# Tuning a minibinder against a flavin reductase-like protein

The target is a eukaryotic flavin reductase-like domain-containing protein.

Target sequence: MFYEPGKTEHNLPHDPFKACVVPRPIGWISTVSASGEANLAPYSQFNNLTFDPPYVMFSANQKPSGKQKDTTVNTETTGKFCWNLATWDLREAVNITAEQVAPGVDEFERAGLAKEMSKHGVPMVADSPVKFECEYYSTLRLPGNPPMGSVDVIIGKVVAVHIKDEVLTNGILDVKKTKPIARCGYYQYTVVTETFDMVIPSSGQEGDDVLGGLEGSTRKHREIAQREHNEEEKK

Starting binder: SVYSFEAPNFKQTAIELIDRFERIAKHLPPGSEEHRRTLAMLEILRYFLKNYKSATEAERQALKRDVEELFEMLERYFVRHEGF

Backbone model:
């Protein structure tokens, strides 16, 4: 099938667009208001942008009234937010914080979540194994159609990274231990329980150090480990 | 933007809200409570567009409350069905 958004109809039972962009990382964003009120809400339009310095983004659709979400208002007013990794173990709490409730309700309390305070006074989800403290960088506002098509795209610089030692395996962040959840479309989520390795080919080039990714090749890492082992055995 | 229900702005606010709720209604299932409430609000807003000069402060504030409640209901509906 084929369609042109805004020009032709897809004629499917449900809009397939969000189901095409999968799996979507969840931006589980905590903020404080100018008066110190905590806020916690998930956004299924989240990703990293770059790594040095590290930047992240989330897109918060504007309300049906055209007003901004509290997350956007708080971030732009205070210049700060935190990201909290959404995991399988926390999936029900994530879902509770997605519900739109009356003003003044503390989402941490409603979801039964303990707070861990950031250096700059933004609460984080204590039980989340990975958290970022972010400084607000800019907002890109995109127009859109009612009811909720317009969006605030918020960019933040990551200034602190929290990783619980229990999700590290030999110093490597272990995605199988964090079990991140992601949004897939309709009402569907996925959980990451399996991964596979793939190294970018280096045919026609010298030196594994020219390969991208994690600043090192598997071969270079094994060579360093082997040299250290051999030196220890000579003693 | 924020809608103003003060007398100098009331006519323009009614015009803008009618346009917005007409566009929202196209995305609601016929027969749903949300659709029914949105259509009812449109009738009220069209009445006030026709009669804005005689609307009292009490009437404008009551309409403002009803509009805000409807937008809160619609936000819950669309977040539930379109995602966060």
């Amino acid at each position: 099938m084929f369609y042109e958004p805004g020009k032709t109809e897809h004629n499917l039972p449900h809009d397939p667009f969000k189901a095409c962009v999968v799996p979507r990382p969840i931006g589980w964003i905590s903020t404080v208001s100018a008066s110190g009120e905590a806020n916690l809400a998930p956004y299924s339009q989240f990703n990293n942008l770059t790594f040095d310095p590290p930047y992240v983004m989330f897109s918060a659709n504007q309300k049906p009234s055209g007003k901004q979400k509290d997350t956007t208002v708080n971030t732009e007013t205070t210049g700060k937010f935190c990201w909290n990794l959404a995991t399988w173990d926390l999936r029900e709490a994530v879902n509770i914080t997605a519900e739109q409730v009356a003003p003044g309700v503390d989402e941490f309390e409603r979801a039964g979540l303990a707070k861990e305070m950031s250096k700059h006074g933004v609460p984080m989800v204590a039980d989340s194994p990975v958290k970022f403290e972010c400084e607000y960088y800019s907002t890109l506002r995109l127009p859109g159609n009612p009811p909720m098509g317009s969006v605030d795209v918020i960019i933040g610089k990551v200034v602190a990274v929290h990783i619980k030692d229990e999700v590290l395996t030999n110093g490597i962040l272990d995605v199988k231990k964090t079990k991140p959840i992601a949004r897939c479309g309709y009402y569907q989520y996925t959980v990451v329980t399996e991964t596979f390795d793939m190294v970018i080919p280096s045919s026609g080039q010298e030196g594994d150090d020219v390969l991208g990714g994690l600043e090192g090749s598997t071969r270079k890492h094994r060579e360093i480990a082997q040299r250290e082992h051999n030196e220890e055995e000579k003693k | 933007s924020v809608y103003s229900f003060e007398a100098p702005n009331f006519k323009q606010t009614a015009i803008e809200l009618i346009d917005r709720f007409e566009r929202i209604a196209k995305h609601l299932p016929p027969g749903s409570e949300e659709h029914r409430r949105t259509l009812a609000m449109l009738e009220i807003l069209r009445y006030f567009l026709k009669n804005y000069k005689s609307a009292t402060e009490a009437e404008r504030q009551a309409l403002k409350r009803d509009v805000e409640e409807l937008f809160e209901m619609l936000e819950r509906y669309f977040v539930r069905h379109e995602g966060f």

Every structure and every effect on binding described here is a computational prediction, not a measurement.

## Helix 3 and the ends of the binder

The first trial puts E75K into the binder's helix 3, and predicted binding worsens sharply. The original glutamate lies against the target's K63, P64 and Q100, whereas the lysine variant cannot be placed on the target with confidence. A positive charge beside target K63 plausibly causes repulsion. The starting design remains the running best.

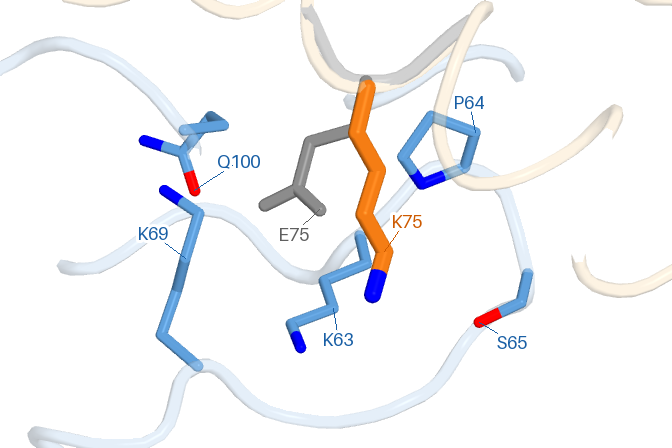
E75K is overlaid on the earlier pose near target K63, P64 and Q100, with the old side chain gray, the new one orange and target residues blue. Here and below, any dashes link polar atoms that lie close in one sampled model; only those that persist from model to model count as bonds in the text.

With V2L on the binder, predicted affinity roughly matches the running best. Valine in this N-terminal loop touches target K67, and the longer leucine reaches G66 as well. The extra contact brings no clear gain, so the mutation is set aside.

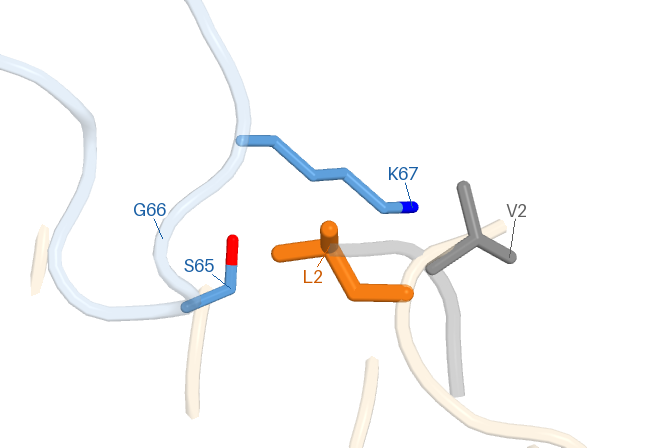
V2L is shown beside target S65, G66 and K67.

The thing to know about V79D with F84I is that the pair leaves the modelled interaction about as strong as before. Binder V79 rests on target Q100 and M148, which aspartate only grazes. At the binder's C-terminus, F84 nestles among target I26, P42, Y43, S44, A98 and Y189. Isoleucine gives up the packing against Y43 and S44 but adds a backbone hydrogen bond to target R183, while binder E75 gains a salt bridge to target K63. Gains and losses may cancel, and neither mutation is kept.

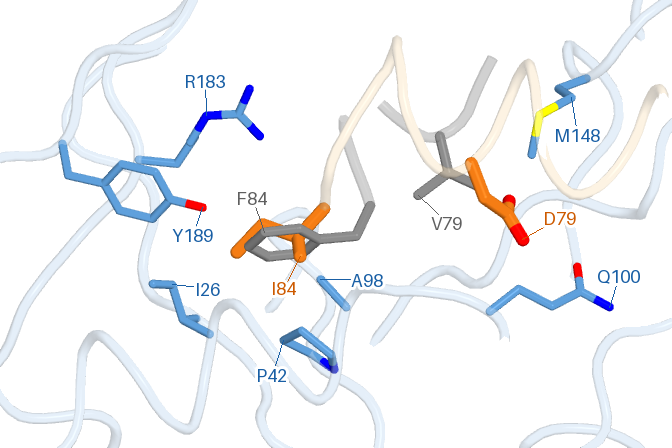
F84I and V79D appear with target I26, P42, Q100, M148, R183 and Y189.

## Helix 1 and the C-terminal end

By the model's reckoning, the R23Q variant is about as good a binder as the running best. Glutamine in helix 1 keeps the arginine's contact with target P146 but loses its hydrogen bond to target N145, suggesting that this bond contributes little. Arginine stays.

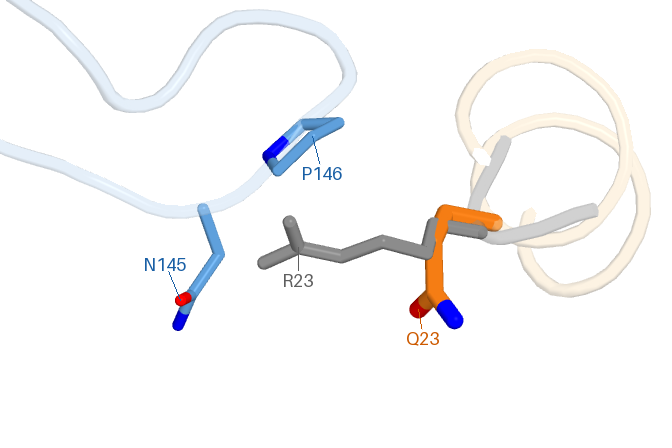
R23Q sits next to target N145 and P146.

Next come I24K and E82K together, and computed binding becomes much worse. Binder I24 normally lies on target P147, and the backbone of binder E82 hydrogen-bonds to target K18. The variant has no reliable bound arrangement and is dropped. Lysine may be a poor partner for the nonpolar proline ring, or added positive charge may be unwelcome near the target's lysines, but the trial cannot separate the mutations.

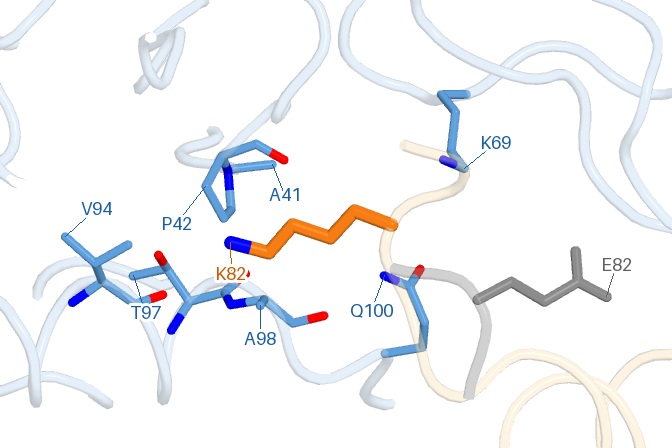
E82K is overlaid on the earlier pose near target P42, K69, A98 and Q100.

For a binder carrying E72D and F84I, expected affinity is about level with the running best. Neither acid at position 72 in helix 3 makes lasting contact with the target. Isoleucine occupies most of the phenylalanine's site, losing target Y43 and again bonding to R183 through its backbone. The site seems to accept a branched aliphatic group as well as a ring. The pair is not carried forward.

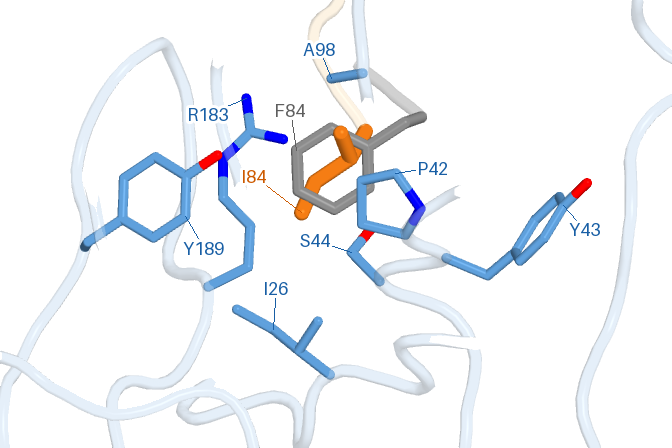
F84I is surrounded by target I26, P42, Y43, S44, A98, R183 and Y189.

What matters about E82R with F84Y is that it leaves predicted binding essentially alone. Binder position 82 keeps its bond to target K18, understandably, since that bond uses the backbone. Tyrosine gains a hydrogen bond to target Y189 but loses touch with I26, and binder R23 lets go of target N145. The exchange shows no net benefit, so the running best stands.

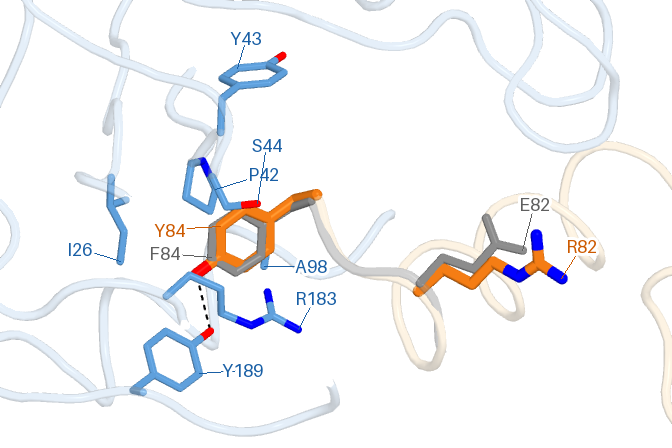
F84Y and E82R are drawn with target I26, P42, S44 and Y189.

## Around the target's K63 and P146 loops

The model rates the variant with F71Y and E75R a far weaker binder than the running best. Binder F71 ordinarily covers target P64 and S65, with binder E75 alongside at target K63, but this variant finds no dependable placement and is discarded. The resemblance to E75K points to positive charge at position 75, although the tyrosine could contribute.

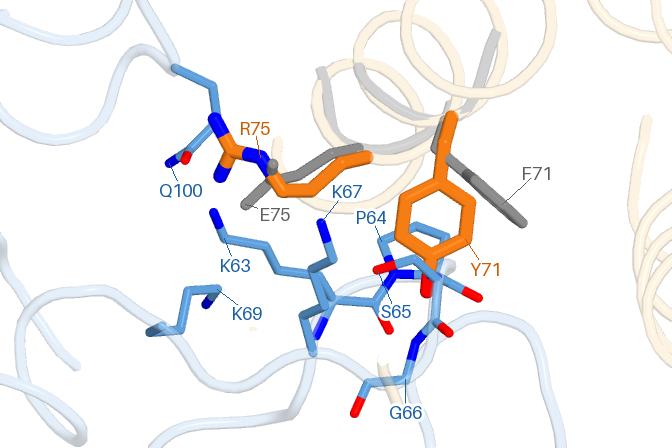
E75R and F71Y are overlaid on the earlier pose beside target K63, P64 and S65.

The next mutation is S1H, and predicted binding holds about steady. The binder's first residue has no stable contact as serine, while histidine leans on target G66 and forms a backbone-to-backbone hydrogen bond with it. Pinning a flexible chain end may cost as much as the contact earns. Serine stays.

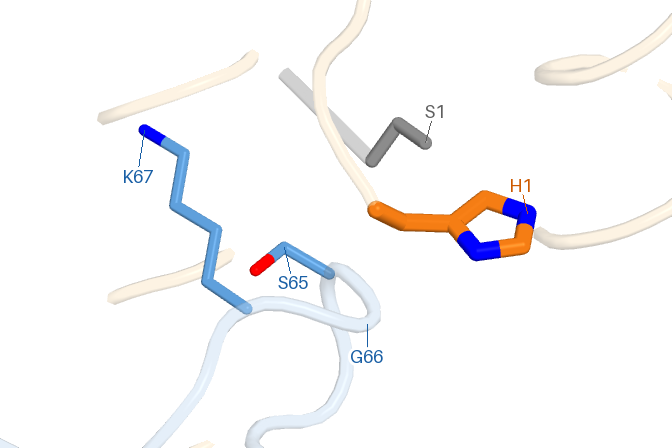
S1H lies near target S65, G66 and K67.

With R23I and R76L on the binder, computed affinity stays close to the running best. Isoleucine retains target P146 but cannot make the side-chain bond to N145. In helix 3, leucine trades the arginine's contact with target Q100 for E99 and V101, and binder R80 gains a salt bridge to target E99. Neither replaced arginine looks essential, but the pair is not adopted.

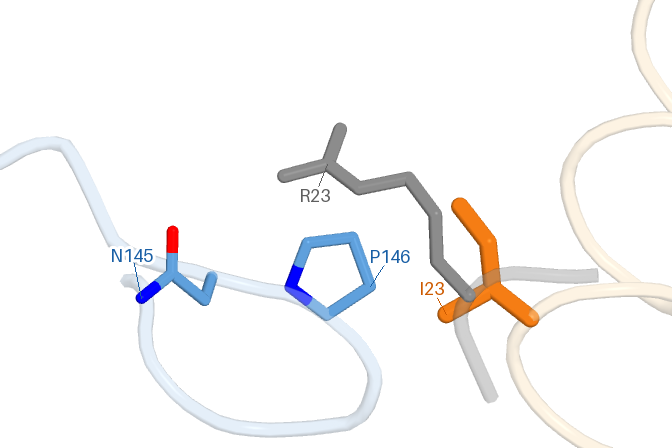
R23I is shown with target N145 and P146.

The point about F71M with F78Y is that it greatly weakens the predicted interaction. These helix 3 phenylalanines meet separate target loops, F71 at P64 and S65, and F78 at P147 and M148. Aromatic rings stack well on proline, so losing one could hurt, as could adding a hydroxyl against a nonpolar patch. With no trustworthy pose, the cause stays open, and both phenylalanines remain.

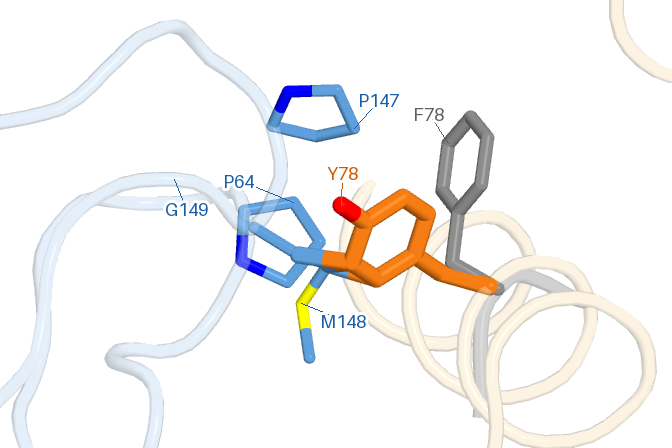
F78Y appears beside target P64, P147, M148 and G149.

As modelled, the variant combining F71Q and E75D is a weaker binder than the running best. Glutamine keeps target S65 but loses P64. Aspartate stays by target K63, leaves P64 and Q100, and hydrogen-bonds to the backbone and side chain of S65. Lost packing on the proline may outweigh the new bonds, and the pair is rejected.

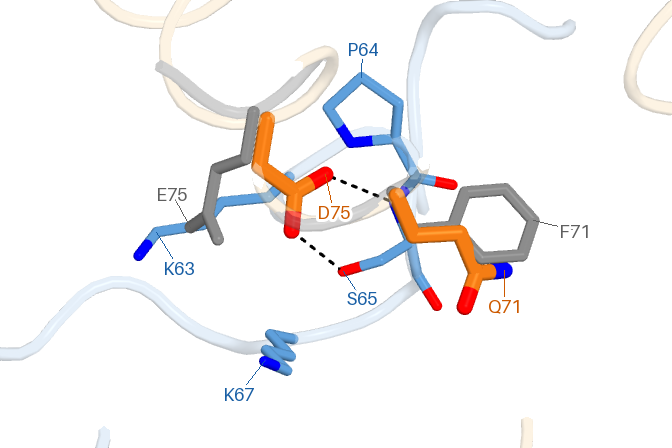
E75D and F71Q are shown near target K63, P64, S65 and K67, with the old binder overlaid on the new pose.

This trial pairs F71H with F84M, and predicted binding worsens. Histidine, like glutamine, holds target S65 without P64. Methionine leaves the phenylalanine's pocket around target I26, P42 and Y189 and settles on P147 and M148. Either loss could explain the decline, and neither mutation is kept.

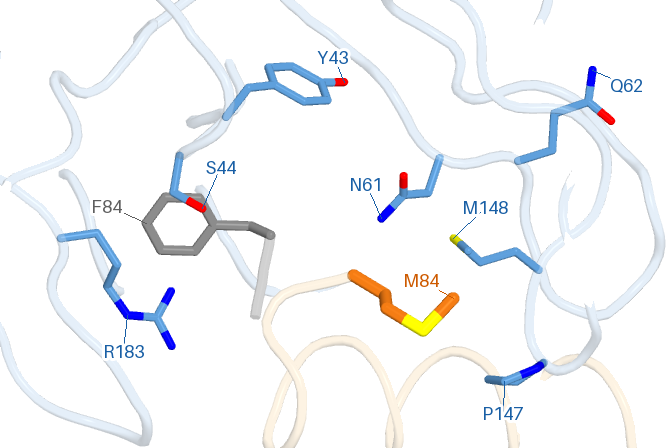
F84M is drawn among target Y43, S44, P147, M148 and R183.

With E75D alone on the binder, predicted affinity rises far above the running best. Glutamate simply rests against target K63, P64 and Q100. Aspartate, one carbon shorter, gives up Q100 and hydrogen-bonds to both the backbone and the side chain of target S65. Binder F78 also reaches target P64, and binder E82 swaps its bond to target K18 for a salt bridge with K69.

The shorter acid seems to hold its carboxylate at just the distance this loop needs. The result also implicates F71Q in the earlier decline, where the same S65 bonds form. The E75D variant becomes the running best.

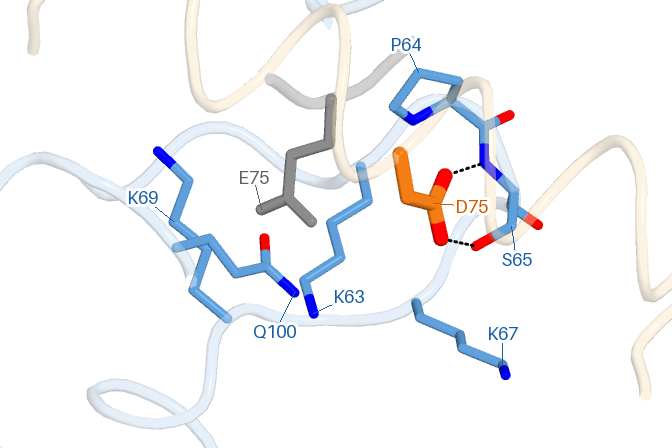
E75D faces target K63, P64, S65, K69 and Q100.

## Helix 2 and the terminal loops

The thing to know about A40E is that it is expected to leave binding much as it is. Neither alanine nor glutamate at this helix 2 position touches the target consistently, which probably explains the indifference. Alanine stays.

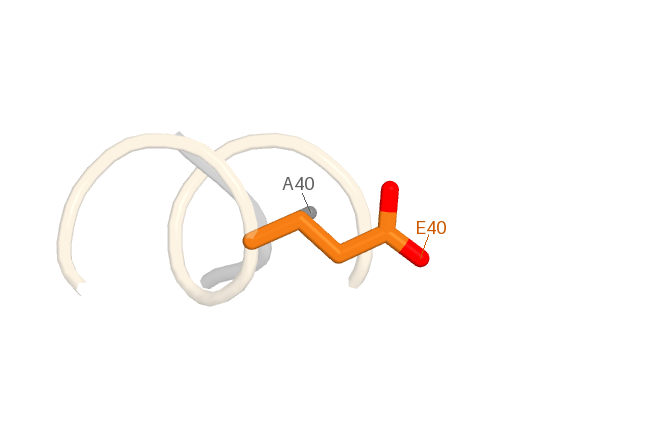
A40E is shown with no target residue close enough to draw.

By the model's reckoning, V2L with F84I makes a stronger binder than the running best. In the D75 background, binder V2 has no persistent contact, and leucine reaches target G66. Isoleucine keeps target I26, P42, S44, R183 and Y189, sheds Y43 and A98, and moves its backbone hydrogen bond from S44 to R183.

Both mutations appear in neutral trials on the starting design, so their value may depend on each other or on D75, and neither earns the credit alone. Both join E75D in the new running best.

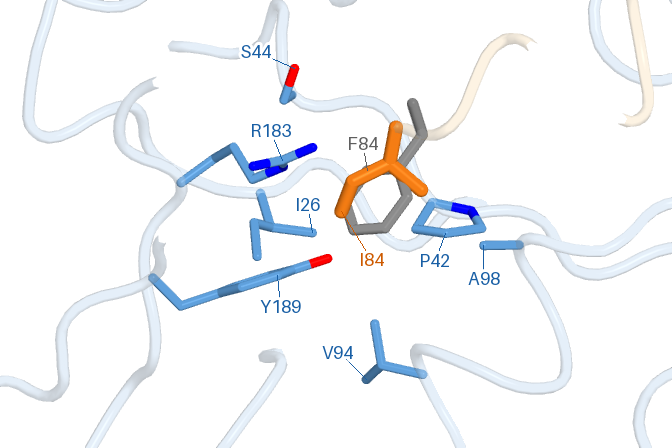
F84I sits among target I26, P42, S44, A98, R183 and Y189.

## Helices 1 and 3 beside target P64

Now the mutations are R20Q and I24M, and computed binding falls steeply. Glutamine preserves the arginine's hydrogen bond to the backbone of target P64 but loses P146. Methionine keeps the isoleucine's contact with target P147 and adds P64. Elsewhere, binder R23 parts from target N145 and binder F78 from target M148. A looser hold on that loop is a plausible cause, though either mutation could be responsible. Both are dropped.

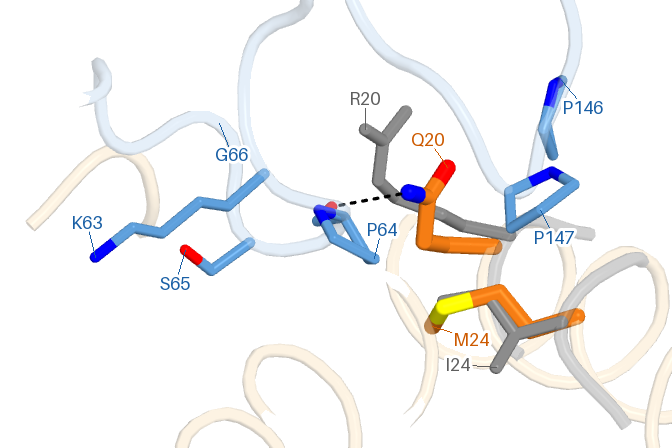
R20Q and I24M appear with target P64, S65, P146 and P147.

With D75E and I84M on the binder, predicted affinity drops far below the running best. Glutamate returns to target K63, P64 and Q100 and forfeits the S65 hydrogen bonds. Methionine again abandons the pocket, touching target M148 and bonding through its backbone to target K69. Both changes probably hurt, in unknown proportions, and neither is kept.

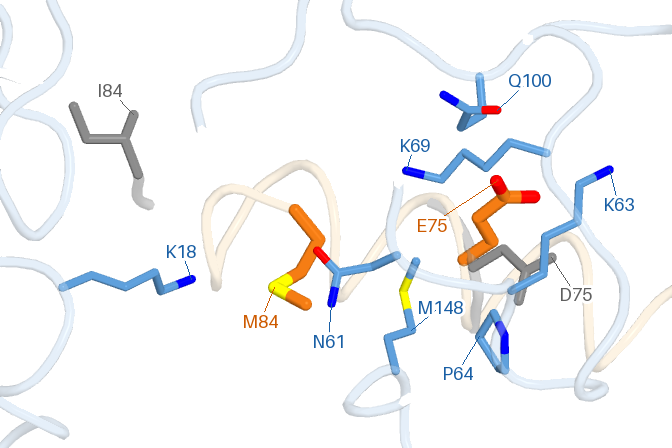
I84M and D75E are shown near target K63, P64, K69, Q100 and M148, with the old binder overlaid on the new pose.

## The interface as a whole

The best design overall carries V2L, E75D and F84I. It has a confidently modelled interface and is predicted to bind far better than the start.

Final binder: SLYSFEAPNFKQTAIELIDRFERIAKHLPPGSEEHRRTLAMLEILRYFLKNYKSATEAERQALKRDVEELFEMLDRYFVRHEGI

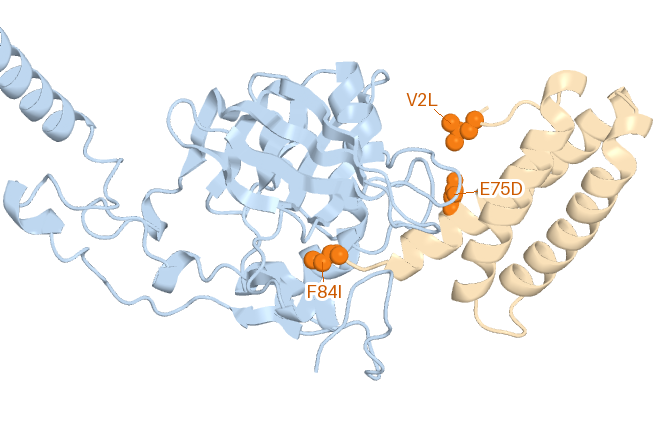
The final complex shows the target in pale blue and the binder in pale orange, with the side chains changed by V2L, E75D and F84I as orange spheres.

Above all, the predictions favor a short acid at binder position 75, where aspartate sits beside target K63 and hydrogen-bonds to S65. Around it they favor nonpolar cover for the target's prolines: binder F71 on P64, binder F78 across P64, P147 and M148, and binder I24 on P147, with binder R20 linking target P64 and P146. Support for positions 20, 24 and 78 comes only from paired mutations.

Binder position 84 needs a hydrophobic side chain that stays in the pocket formed by target I26, P42 and Y189. Isoleucine, accompanied by leucine at binder position 2, does best, and aromatic rings also fit. Binder positions 1, 23, 40, 72 and 76 appear tolerant of the substitutions tried.

The predictions argue against positive charge at binder position 75, replacing the phenylalanine at 71, and methionine at 84. They also caution against disturbing the binder residues that hold target P147 and M148.